A binder for this site on an IS200/IS605 family transposase had to cover a chemically mixed surface, spanning a helix, neighbouring strands and the N-terminal loop. Charged and polar groups lay among hydrophobic side chains, and burying a polar group without giving it a partner usually costs energy. Every structure and outcome described here came from computer prediction, with no laboratory measurement behind it.

Target sequence: MPIYRLSHCLYQCEYHIVIVTKYRKKIFDKGIFSYFDTKLAEITSHYPPIQFIEVNHDKDHIHMLVSIPPTMSVGKVVGIIKQNTAKQIKKKFPFIKDVYWGTDSIWSEGYFVTTVGKNEAMIKKYIIDQGKKDSGQTLFSV

Starting nanobody, numbered sequentially along its chain: EVQLVESGGGVVQPGGSLRLSCVASRITGGLPSMAWYRQTPGNQRDWLATIYYSGRTVYADSVKGRFTVSRDNAKNTVYLQMNSLRPEDTALYYCRDQRYGYWGQGTLVTVSS

Here is the predicted structure of the unmutated complex.
């Protein structure tokens, strides 16, 4: 399966995202979180630009630092995360299936998101380097 | 443009060990989160392990306990220590940067008696 990057775009689009268990049930222990984390890594296998830089948990919520490409919305990515993890966690752990029987998910509908990343030095360098490239000073560097 | 070069592959007997290296060059902003994959002929690349830039690691069940991923940020290098190798571990092994999605060329590991 081909993996794409934006051909002419360098980006740093990182977000703090928090998702909360449905009804705030305290379902996460070390084992369940470990399994959840492997399912996030599987999402990266299918969507390489979606990368889970940091992932932490409490018993009733997950806090993530996620890199998301400019071509995808945060809402779509959160949807992918919730749908894939809910399905697989319910399948793997029967007691969670019981806790959430009759529901479509283990997650509350909402999520919290805020942006991260202030990198003025990198942005300045990129702009300068584009000017040099346009002037032909880097003809042999490509 | 980031370049990734894997090395350390070779032929080893079952039960043996190998240490793979992946050196990244032309990086700005430091070595990102990195992952190891492997591929057998006719199959998709299988994810093995991820190491985030924080040092946090995640392993596929098939290699957990046998493989260890580590990073040396000063050398822009990630490692895959493979112990207790089995014939089914025979594959082409790739590293991948988890920010920009670049792949290395791969290094071949053959486990046979």
């Amino acid at each position: 399966m081909p993996i794409y990057r934006l051909s002419h775009c360098l980006y740093q689009c990182e977000y703090h995202i928090v998702i909360v268990t449905k009804y705030r049930k305290k379902i996460f222990d070390k084992g369940i979180f470990s399994y959840f984390d492997t399912k996030l890594a599987e999402i990266t296998s299918h969507y390489p630009p979606i990368q889970f830089i940091e992932v932490n948990h409490d018993k009733d919520h997950i806090h993530m630092l996620v890199s998301i490409p400019p071509t995808m919305s945060v809402g779509k990515v959160v949807g992918i995360i919730k749908q894939n993890t809910a399905k697989q966690i319910k399948k793997k752990f029967p007691f969670i299936k019981d806790v959430y029987w009759g529901t479509d998910s283990i997650w509350s509908e909402g999520y919290f998101v805020t942006t991260v990343g202030k990198n003025e030095a990198m942005i300045k360098k990129y702009i300068i380097d584009q000017g040099k490239k346009d002037s032909g000073q880097t003809l042999f560097s490509v | 443009e980031v370049q990734l070069v894997e090395s350390g592959g070779g032929v080893v007997q079952p039960g043996g060990s190998l240490r793979l290296s992946c050196v990244a060059s032309r990086i700005t902003g430091g070595l990102p989160s990195m992952a190891w994959y492997r591929q057998t002929p006719g199959n998709q690349r299988d994810w093995l392990a991820t190491i985030y830039y924080s040092g946090r690691t995640v392993y596929a069940d098939s290699v957990k306990g046998r493989f260890t991923v580590s990073r040396d940020n000063a050398k822009n290098t990630v490692y895959l220590q493979m112990n207790s190798l089995r014939p089914e571990d025979t594959a082409l092994y790739y590293c991948r940067d988890q920010r920009y999605g670049y792949w290395g060329q791969g290094t071949l590991v053959t486990v046979s008696s």

At the outset, the binder's Trp47 and Val58 rested on the target's helix, where its Arg56 formed a salt bridge with Asp37. The binder's Tyr52 and Tyr53 lay against the strand residues Phe52 and Ile53, while CDR3 reached the target's Arg5, Thr44 and Gln51. Each design was made from the running best and compared with it.

The first design changed aspartate 97 to tyrosine and glycine 101 to isoleucine, both in CDR3, and was predicted to be severely damaging. Neither original residue had made a steady contact with the target, yet the variant could not be docked reliably. Lost contacts did not explain this; the added bulk may have disturbed the loop.

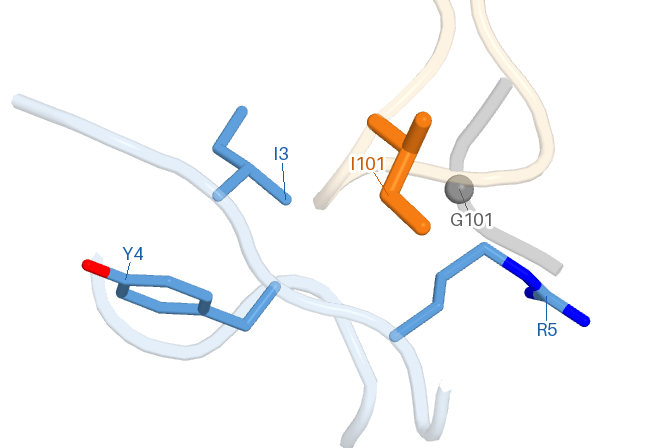
Glycine 101 to isoleucine, overlaid on the earlier pose near the target's Ile3, Tyr4 and Arg5, with the old side chain gray, the new one orange and target residues blue. Throughout, dashed lines are the polar contacts of just the one model drawn; a bond that most other predictions lack is treated as absent in the text.

Changing tyrosine 52 to tryptophan in CDR2 and arginine 99 to glutamine in CDR3 was predicted to be advantageous. The tyrosine had rested on the target's Phe52, whereas the larger indole also reached Thr44 and Gln51, spanning helix and strand. The arginine had only grazed the target's Tyr11 and Gln51; the glutamine lay against Tyr4 and hydrogen-bonded to the backbone of Arg5. Either replacement could have helped, and both were carried into the new running best.

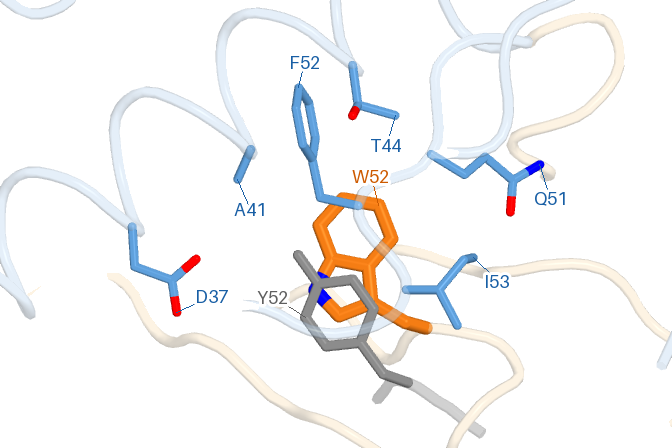
Tyrosine 52 to tryptophan, with the target's Thr44, Gln51 and Phe52.

Replacing arginine 56 with proline and valine 58 with phenylalanine, both in CDR2, was predicted to be highly damaging. No dependable pose emerged. The arginine had paired with the target's Asp37, hydrogen-bonded to the Phe52 backbone and leaned on Val55, and proline could supply neither polar interaction. Phenylalanine may also have been too large for the valine's place against the target's Asp37 and Thr38.

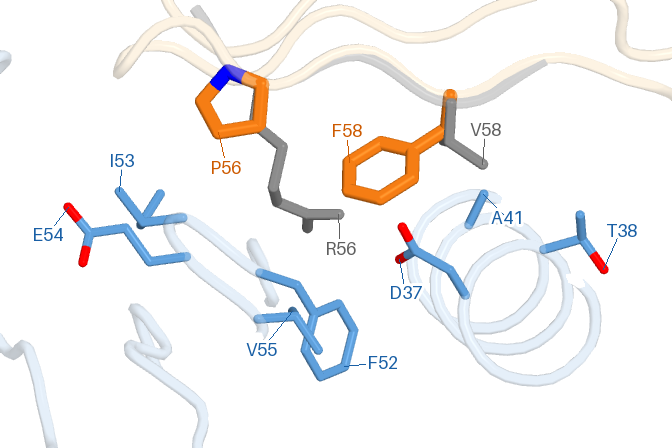
Arginine 56 to proline and valine 58 to phenylalanine, overlaid on the earlier pose beside the target's Asp37, Thr38 and Phe52.

Threonine 28 to isoleucine in CDR1, together with arginine 56 to tryptophan, was very damaging in the prediction. Position 28 stayed marginal, near the target's Ile3. The tryptophan hydrogen-bonded to the target's Asp37 and contacted Leu40 and Val55, but gave up the salt bridge and the bond to the Phe52 backbone. Contacts came and went elsewhere, the losses including the binder's Tyr53 bond to the target's Glu14. A neutral donor was probably a poor substitute for a positive charge beside Asp37.

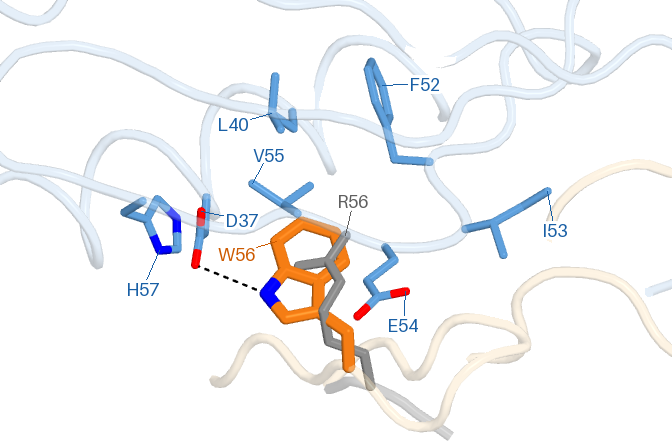
Arginine 56 to tryptophan, with the target's Asp37, Leu40 and Val55.

The next design took glycine 29 to alanine in CDR1 and glutamine 99 to lysine, and was predicted to be strongly damaging. The nanobody adopted a different pose. The glycine had brushed the target's first three residues, but the alanine had no steady partner. The lysine bonded to the target's Tyr4 through its own backbone, losing the glutamine's bond to Arg5. With the whole binder moved, cause and consequence were hard to separate.

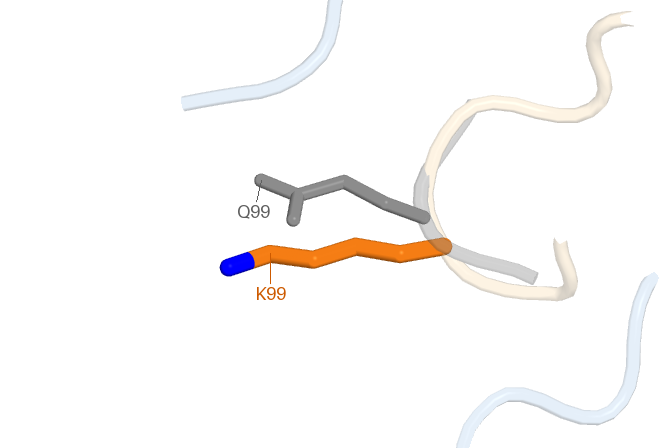
Glutamine 99 to lysine, with the old binder overlaid on the new pose and no target residue near enough to draw.

Two CDR1 replacements, threonine 28 to glycine and serine 33 to tyrosine, were together predicted to be severely damaging. The placement of the binder became uncertain. The threonine had only skimmed the target's Ile3 and Arg5, but the serine had hydrogen-bonded to Gln51. A bulky ring may not have fitted there, and the glycine may have loosened the loop.

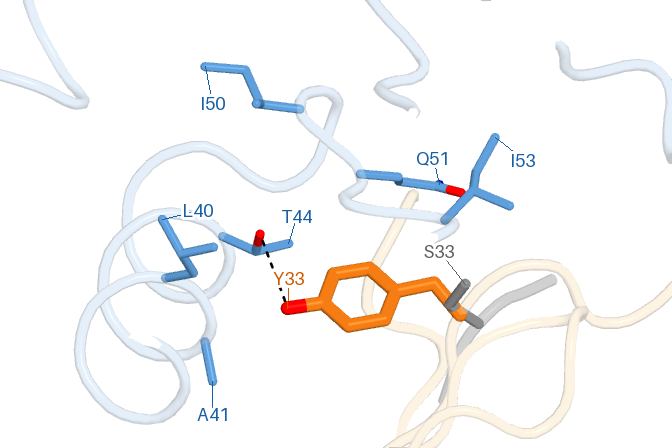
Serine 33 to tyrosine, near the target's Thr44, Gln51 and Ile53.

In CDR3, glutamine 99 to serine with tyrosine 100 to histidine was predicted to be very damaging. Both original residues had hydrogen-bonded to the backbone of the target's Arg5. The shorter serine bonded to Gln51 instead and left Tyr4, while the histidine merely lay against Arg5. The binder's Val58 gained the target's Ala41, but its framework Tyr37 lost a bond to Ser45. A weaker hold on the target's N-terminal segment was a plausible explanation.

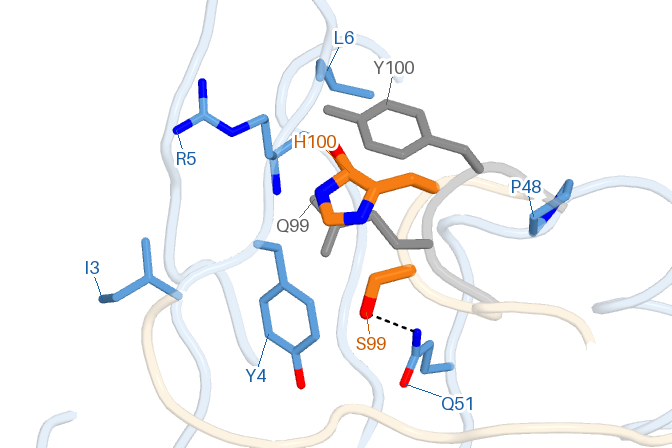
Glutamine 99 to serine and tyrosine 100 to histidine, with the target's Tyr4, Arg5 and Gln51.

The prediction for serine 54 to alanine in CDR2, with arginine 56 to tyrosine, was strongly damaging. It yielded no trustworthy arrangement of the two chains. Alanine lacked the hydroxyl of a serine that had bonded to the backbone of the target's Ile53, and tyrosine lacked the charge that had paired with Asp37. Two polar links were thus probably removed at once.

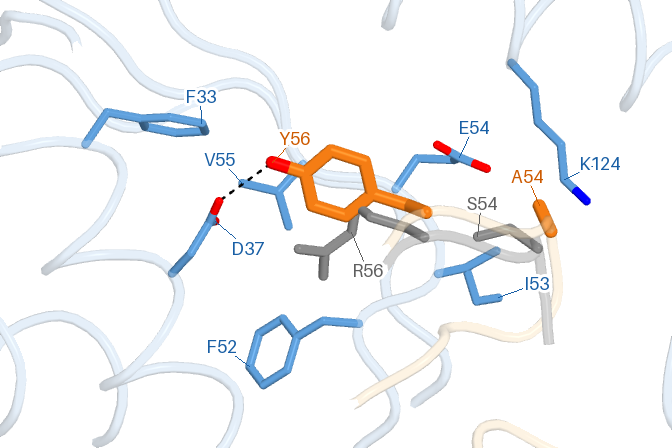
Serine 54 to alanine and arginine 56 to tyrosine, with the target's Asp37, Ile53 and Val55.

Glycine 29 to threonine, combined with tyrosine 53 to methionine in CDR2, was predicted to be highly damaging. The tyrosine had touched the target's Met1, Pro2, Tyr4 and Ile53 and hydrogen-bonded to Glu14. Methionine, with no side-chain donor, bonded only through its backbone to the target's Glu54, and the threonine just grazed Met1. The pose slid, drawing the binder's Ser33 and Trp52 toward Glu54 and away from Gln51 and Thr44, respectively. This suggested that the tyrosine had helped hold the binder in register.

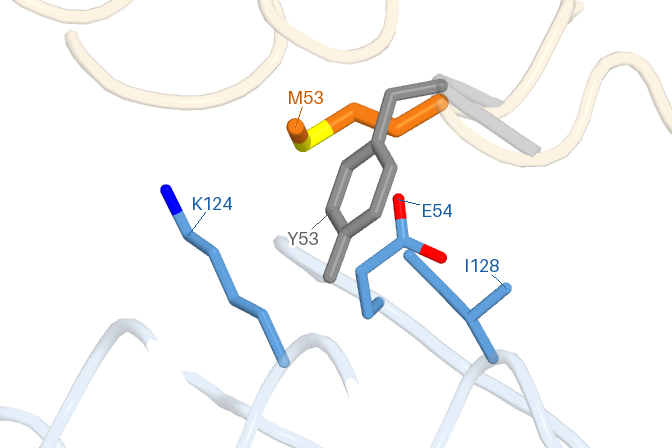
Tyrosine 53 to methionine, with the old binder overlaid on the new pose near the target's Glu54, Lys124 and Ile128.

Pairing tyrosine 53 to asparagine with glycine 101 to isoleucine was also predicted to be severely damaging. The binding mode was left unresolved. Asparagine can donate a hydrogen bond but was probably too short to reach the target's Glu14 or replace the ring's packing. The branched isoleucine may have crowded the spot where glycine had lightly touched the target's Pro48.

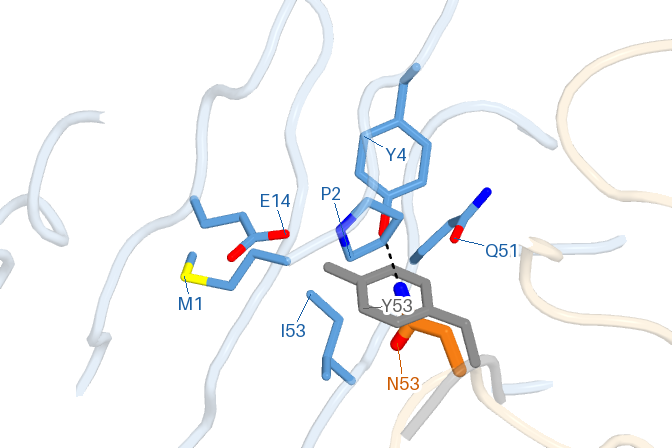
Tyrosine 53 to asparagine, with the target's Pro2, Tyr4, Glu14 and Ile53.

Glycine 29 to aspartate and valine 58 to asparagine made a combination predicted to be very damaging. No convincing complex formed in the model. The aspartate put a charge where glycine had approached the target's N-terminus. The asparagine substituted a polar amide for the nonpolar contact with the target's Asp37 and Thr38, which may have been costly to bury.

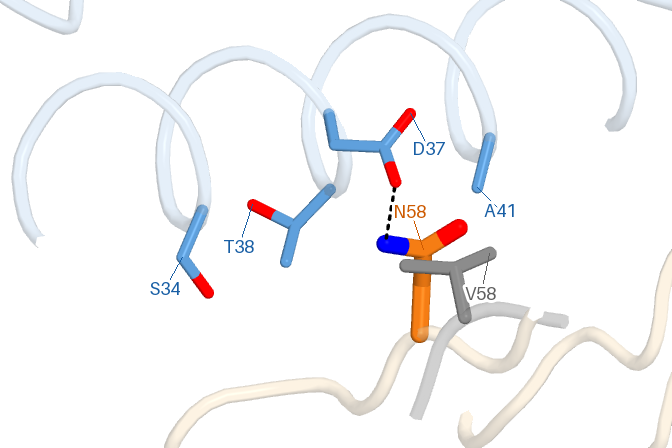
Valine 58 to asparagine, beside the target's Asp37, Thr38 and Ala41.

With leucine 31 changed to tyrosine in CDR1 and arginine 56 to glutamate, the predicted effect was highly damaging. The binder found no reliable position. The leucine had made only glancing contact with the target's Pro2, so the charge reversal was the likelier cause: a carboxylate facing Asp37 would turn attraction into repulsion.

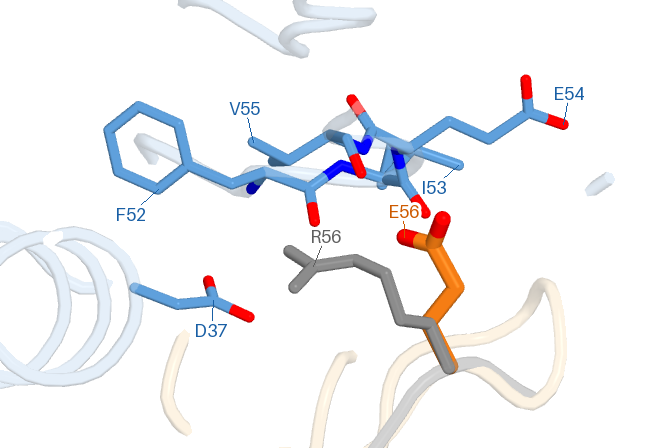
Arginine 56 to glutamate, overlaid on the earlier pose near the target's Asp37, Phe52 and Val55.

Enlarging tyrosine 100 to tryptophan and glycine 101 to valine was predicted to be strongly damaging. Again the docking was uncertain. The tyrosine had bonded to the backbone of the target's Arg5, and the glycine had sat near Pro48. Two bulkier neighbours may have kept CDR3 from settling between those residues.

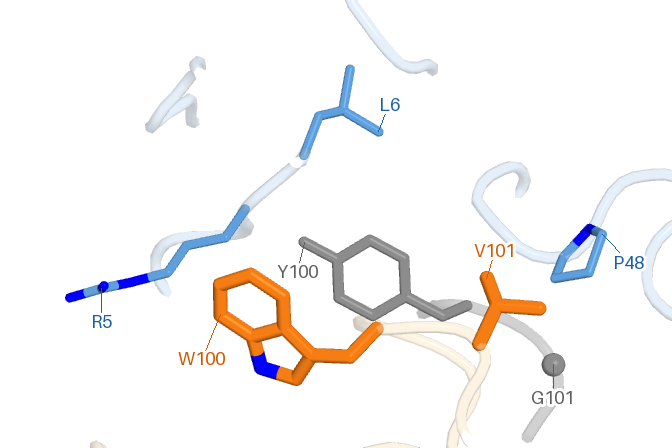
Tyrosine 100 to tryptophan and glycine 101 to valine, with the target's Arg5, Leu6 and Pro48.

Serine 33 to alanine with tyrosine 53 to arginine was predicted to be tolerated, making little difference. The alanine lay against the target's Gln51 and hydrogen-bonded to it through its backbone. The arginine kept contact with the target's Pro2 and Ile53, bonded to Tyr4 and formed a salt bridge with Glu14, while the binder's Gln99 gained bonds to Tyr11 and Gln51. Unlike methionine or asparagine, arginine apparently shared tyrosine's combination of reach and a hydrogen-bond donor. The running best was unchanged.

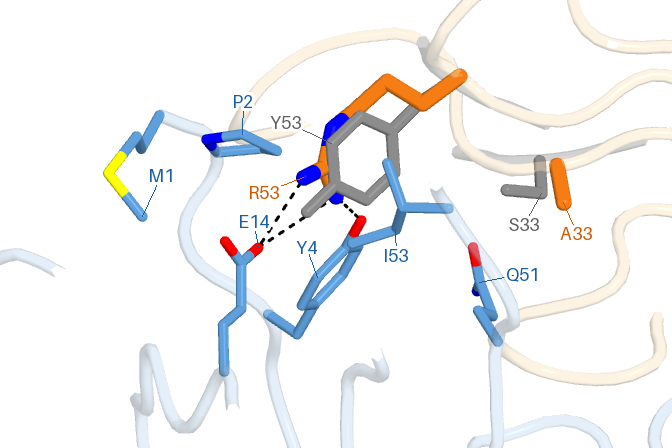
Serine 33 to alanine and tyrosine 53 to arginine, with the target's Tyr4, Glu14, Gln51 and Ile53.

Turning tyrosine 100 to glutamate and glycine 101 to arginine was predicted to be severely damaging. No credible pose remained. Although glutamate might seem a natural partner for the target's Arg5, the tyrosine's bond had been to that residue's backbone, where charge pairing offers little. The long arginine may also have lacked room near the target's Pro48.

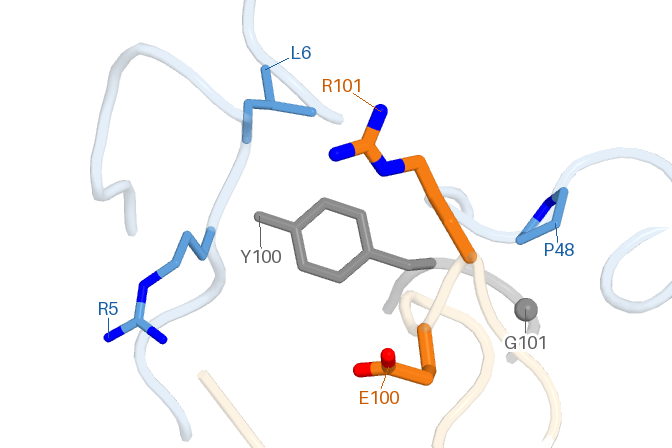
Tyrosine 100 to glutamate and glycine 101 to arginine, with the target's Arg5, Leu6 and Pro48.

Serine 54 to lysine with glycine 101 to alanine was predicted to be advantageous. The lysine gave up the serine's bond to the backbone of the target's Ile53 but lay along both Ile53 and Glu54, perhaps helped by the nearby negative charge. The alanine firmed up the glycine's faint contact with the target's Pro48, suggesting room for a methyl group but little more. The binder's Trp52, Tyr53 and Gln99 gained contacts with Ile53, Glu14 and Tyr11, respectively, while its Gln98 lost a bond to Gln51. The credit could not be divided, and both replacements entered the running best.

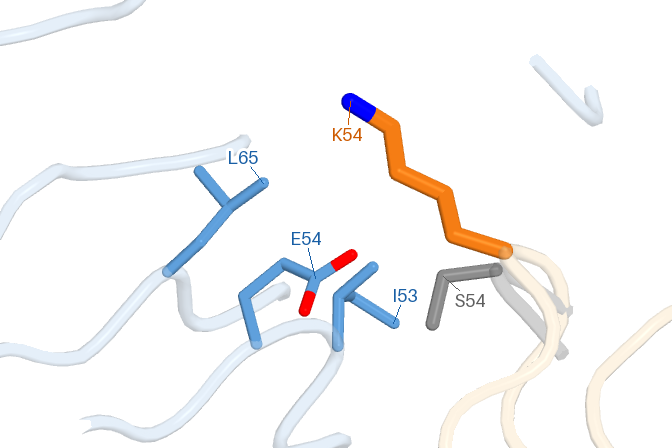
Serine 54 to lysine, with the target's Ile53, Glu54 and Leu65.

Returning tryptophan 52 to tyrosine while trimming valine 58 to alanine was predicted to be very damaging. The model could not settle on a pose. The indole had spanned the target's Ala41, Thr44, Gln51, Phe52 and Ile53 and bonded to the Phe52 backbone, with the valine covering Asp37 and Thr38. Since tyrosine had supported a pose in the starting nanobody, shrinking both side chains together may have left too little against the helix.

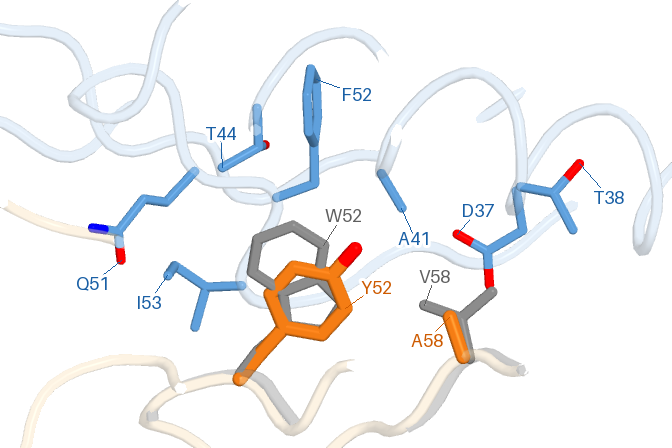
Tryptophan 52 to tyrosine and valine 58 to alanine, overlaid on the earlier pose with the target's Thr38, Ala41, Thr44 and Phe52.

Glycine 29 to asparagine, with lysine 54 back to serine, was predicted to be highly damaging. The glycine had formed a backbone-to-backbone hydrogen bond with the target's Ile3, which the asparagine only rested against. The serine kept its contact with the target's Ile53 and bonded to that backbone and to Glu54, but the binder's Tyr53 lost packing on Glu14 and its Gln99 a bond to Gln51. Serine had served in earlier running bests, so suspicion fell more on the loss of glycine, though neither replacement was tested alone.

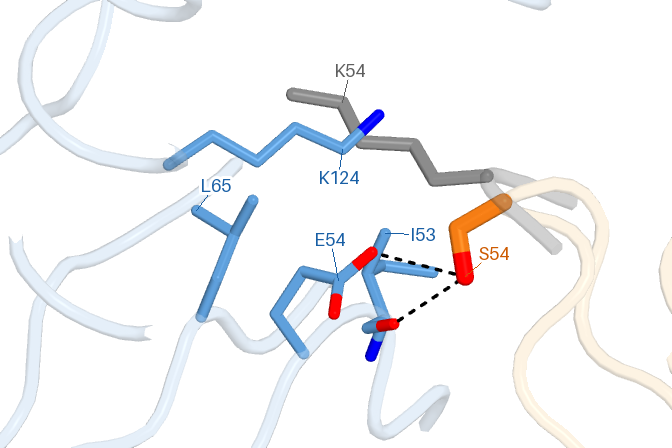
Lysine 54 to serine, with the target's Ile53, Glu54 and Leu65.

The best design overall therefore carried Trp52, Lys54, Gln99 and Ala101. It was predicted to be far better than the starting nanobody, with a confidently modelled interface.

Final sequence: EVQLVESGGGVVQPGGSLRLSCVASRITGGLPSMAWYRQTPGNQRDWLATIWYKGRTVYADSVKGRFTVSRDNAKNTVYLQMNSLRPEDTALYYCRDQQYAYWGQGTLVTVSS

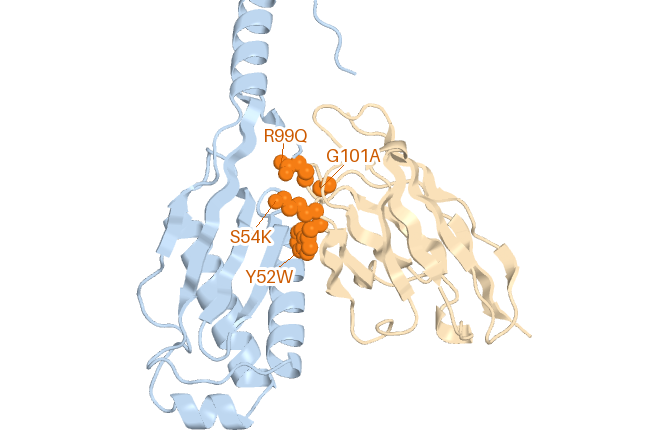
The final complex, with the target pale blue, the binder pale orange and side chains that differ from the start shown as orange spheres.

Because replacements came in pairs, the preferences at individual positions remained inferences. The predictions favored a CDR2 with tryptophan at 52 bridging the target's helix and strand, arginine at 56 pairing with Asp37, and valine at 58 against Asp37 and Thr38. They favored a long hydrogen-bond donor at 53, tyrosine or arginine, reaching the target's Glu14, and lysine at 54 along Ile53 and Glu54.

In CDR3, they favored glutamine at 99, bonding to the target's Tyr11 and Gln51, tyrosine at 100 for the Arg5 backbone, and nothing larger than alanine at 101 beside Pro48. In CDR1, they favored glycine at 29 against the target's Ile3 and a small residue at 33 facing Gln51. The framework's Tyr37, Trp47 and Lys64 also held the helix in the model, but were never varied.

The predictions argued against removing or reversing the charge at 56, changing the size or polarity of 58, adding a side chain at 29, and adding bulk at 33 or 101. Even positions that made little contact often appeared to have little room to spare.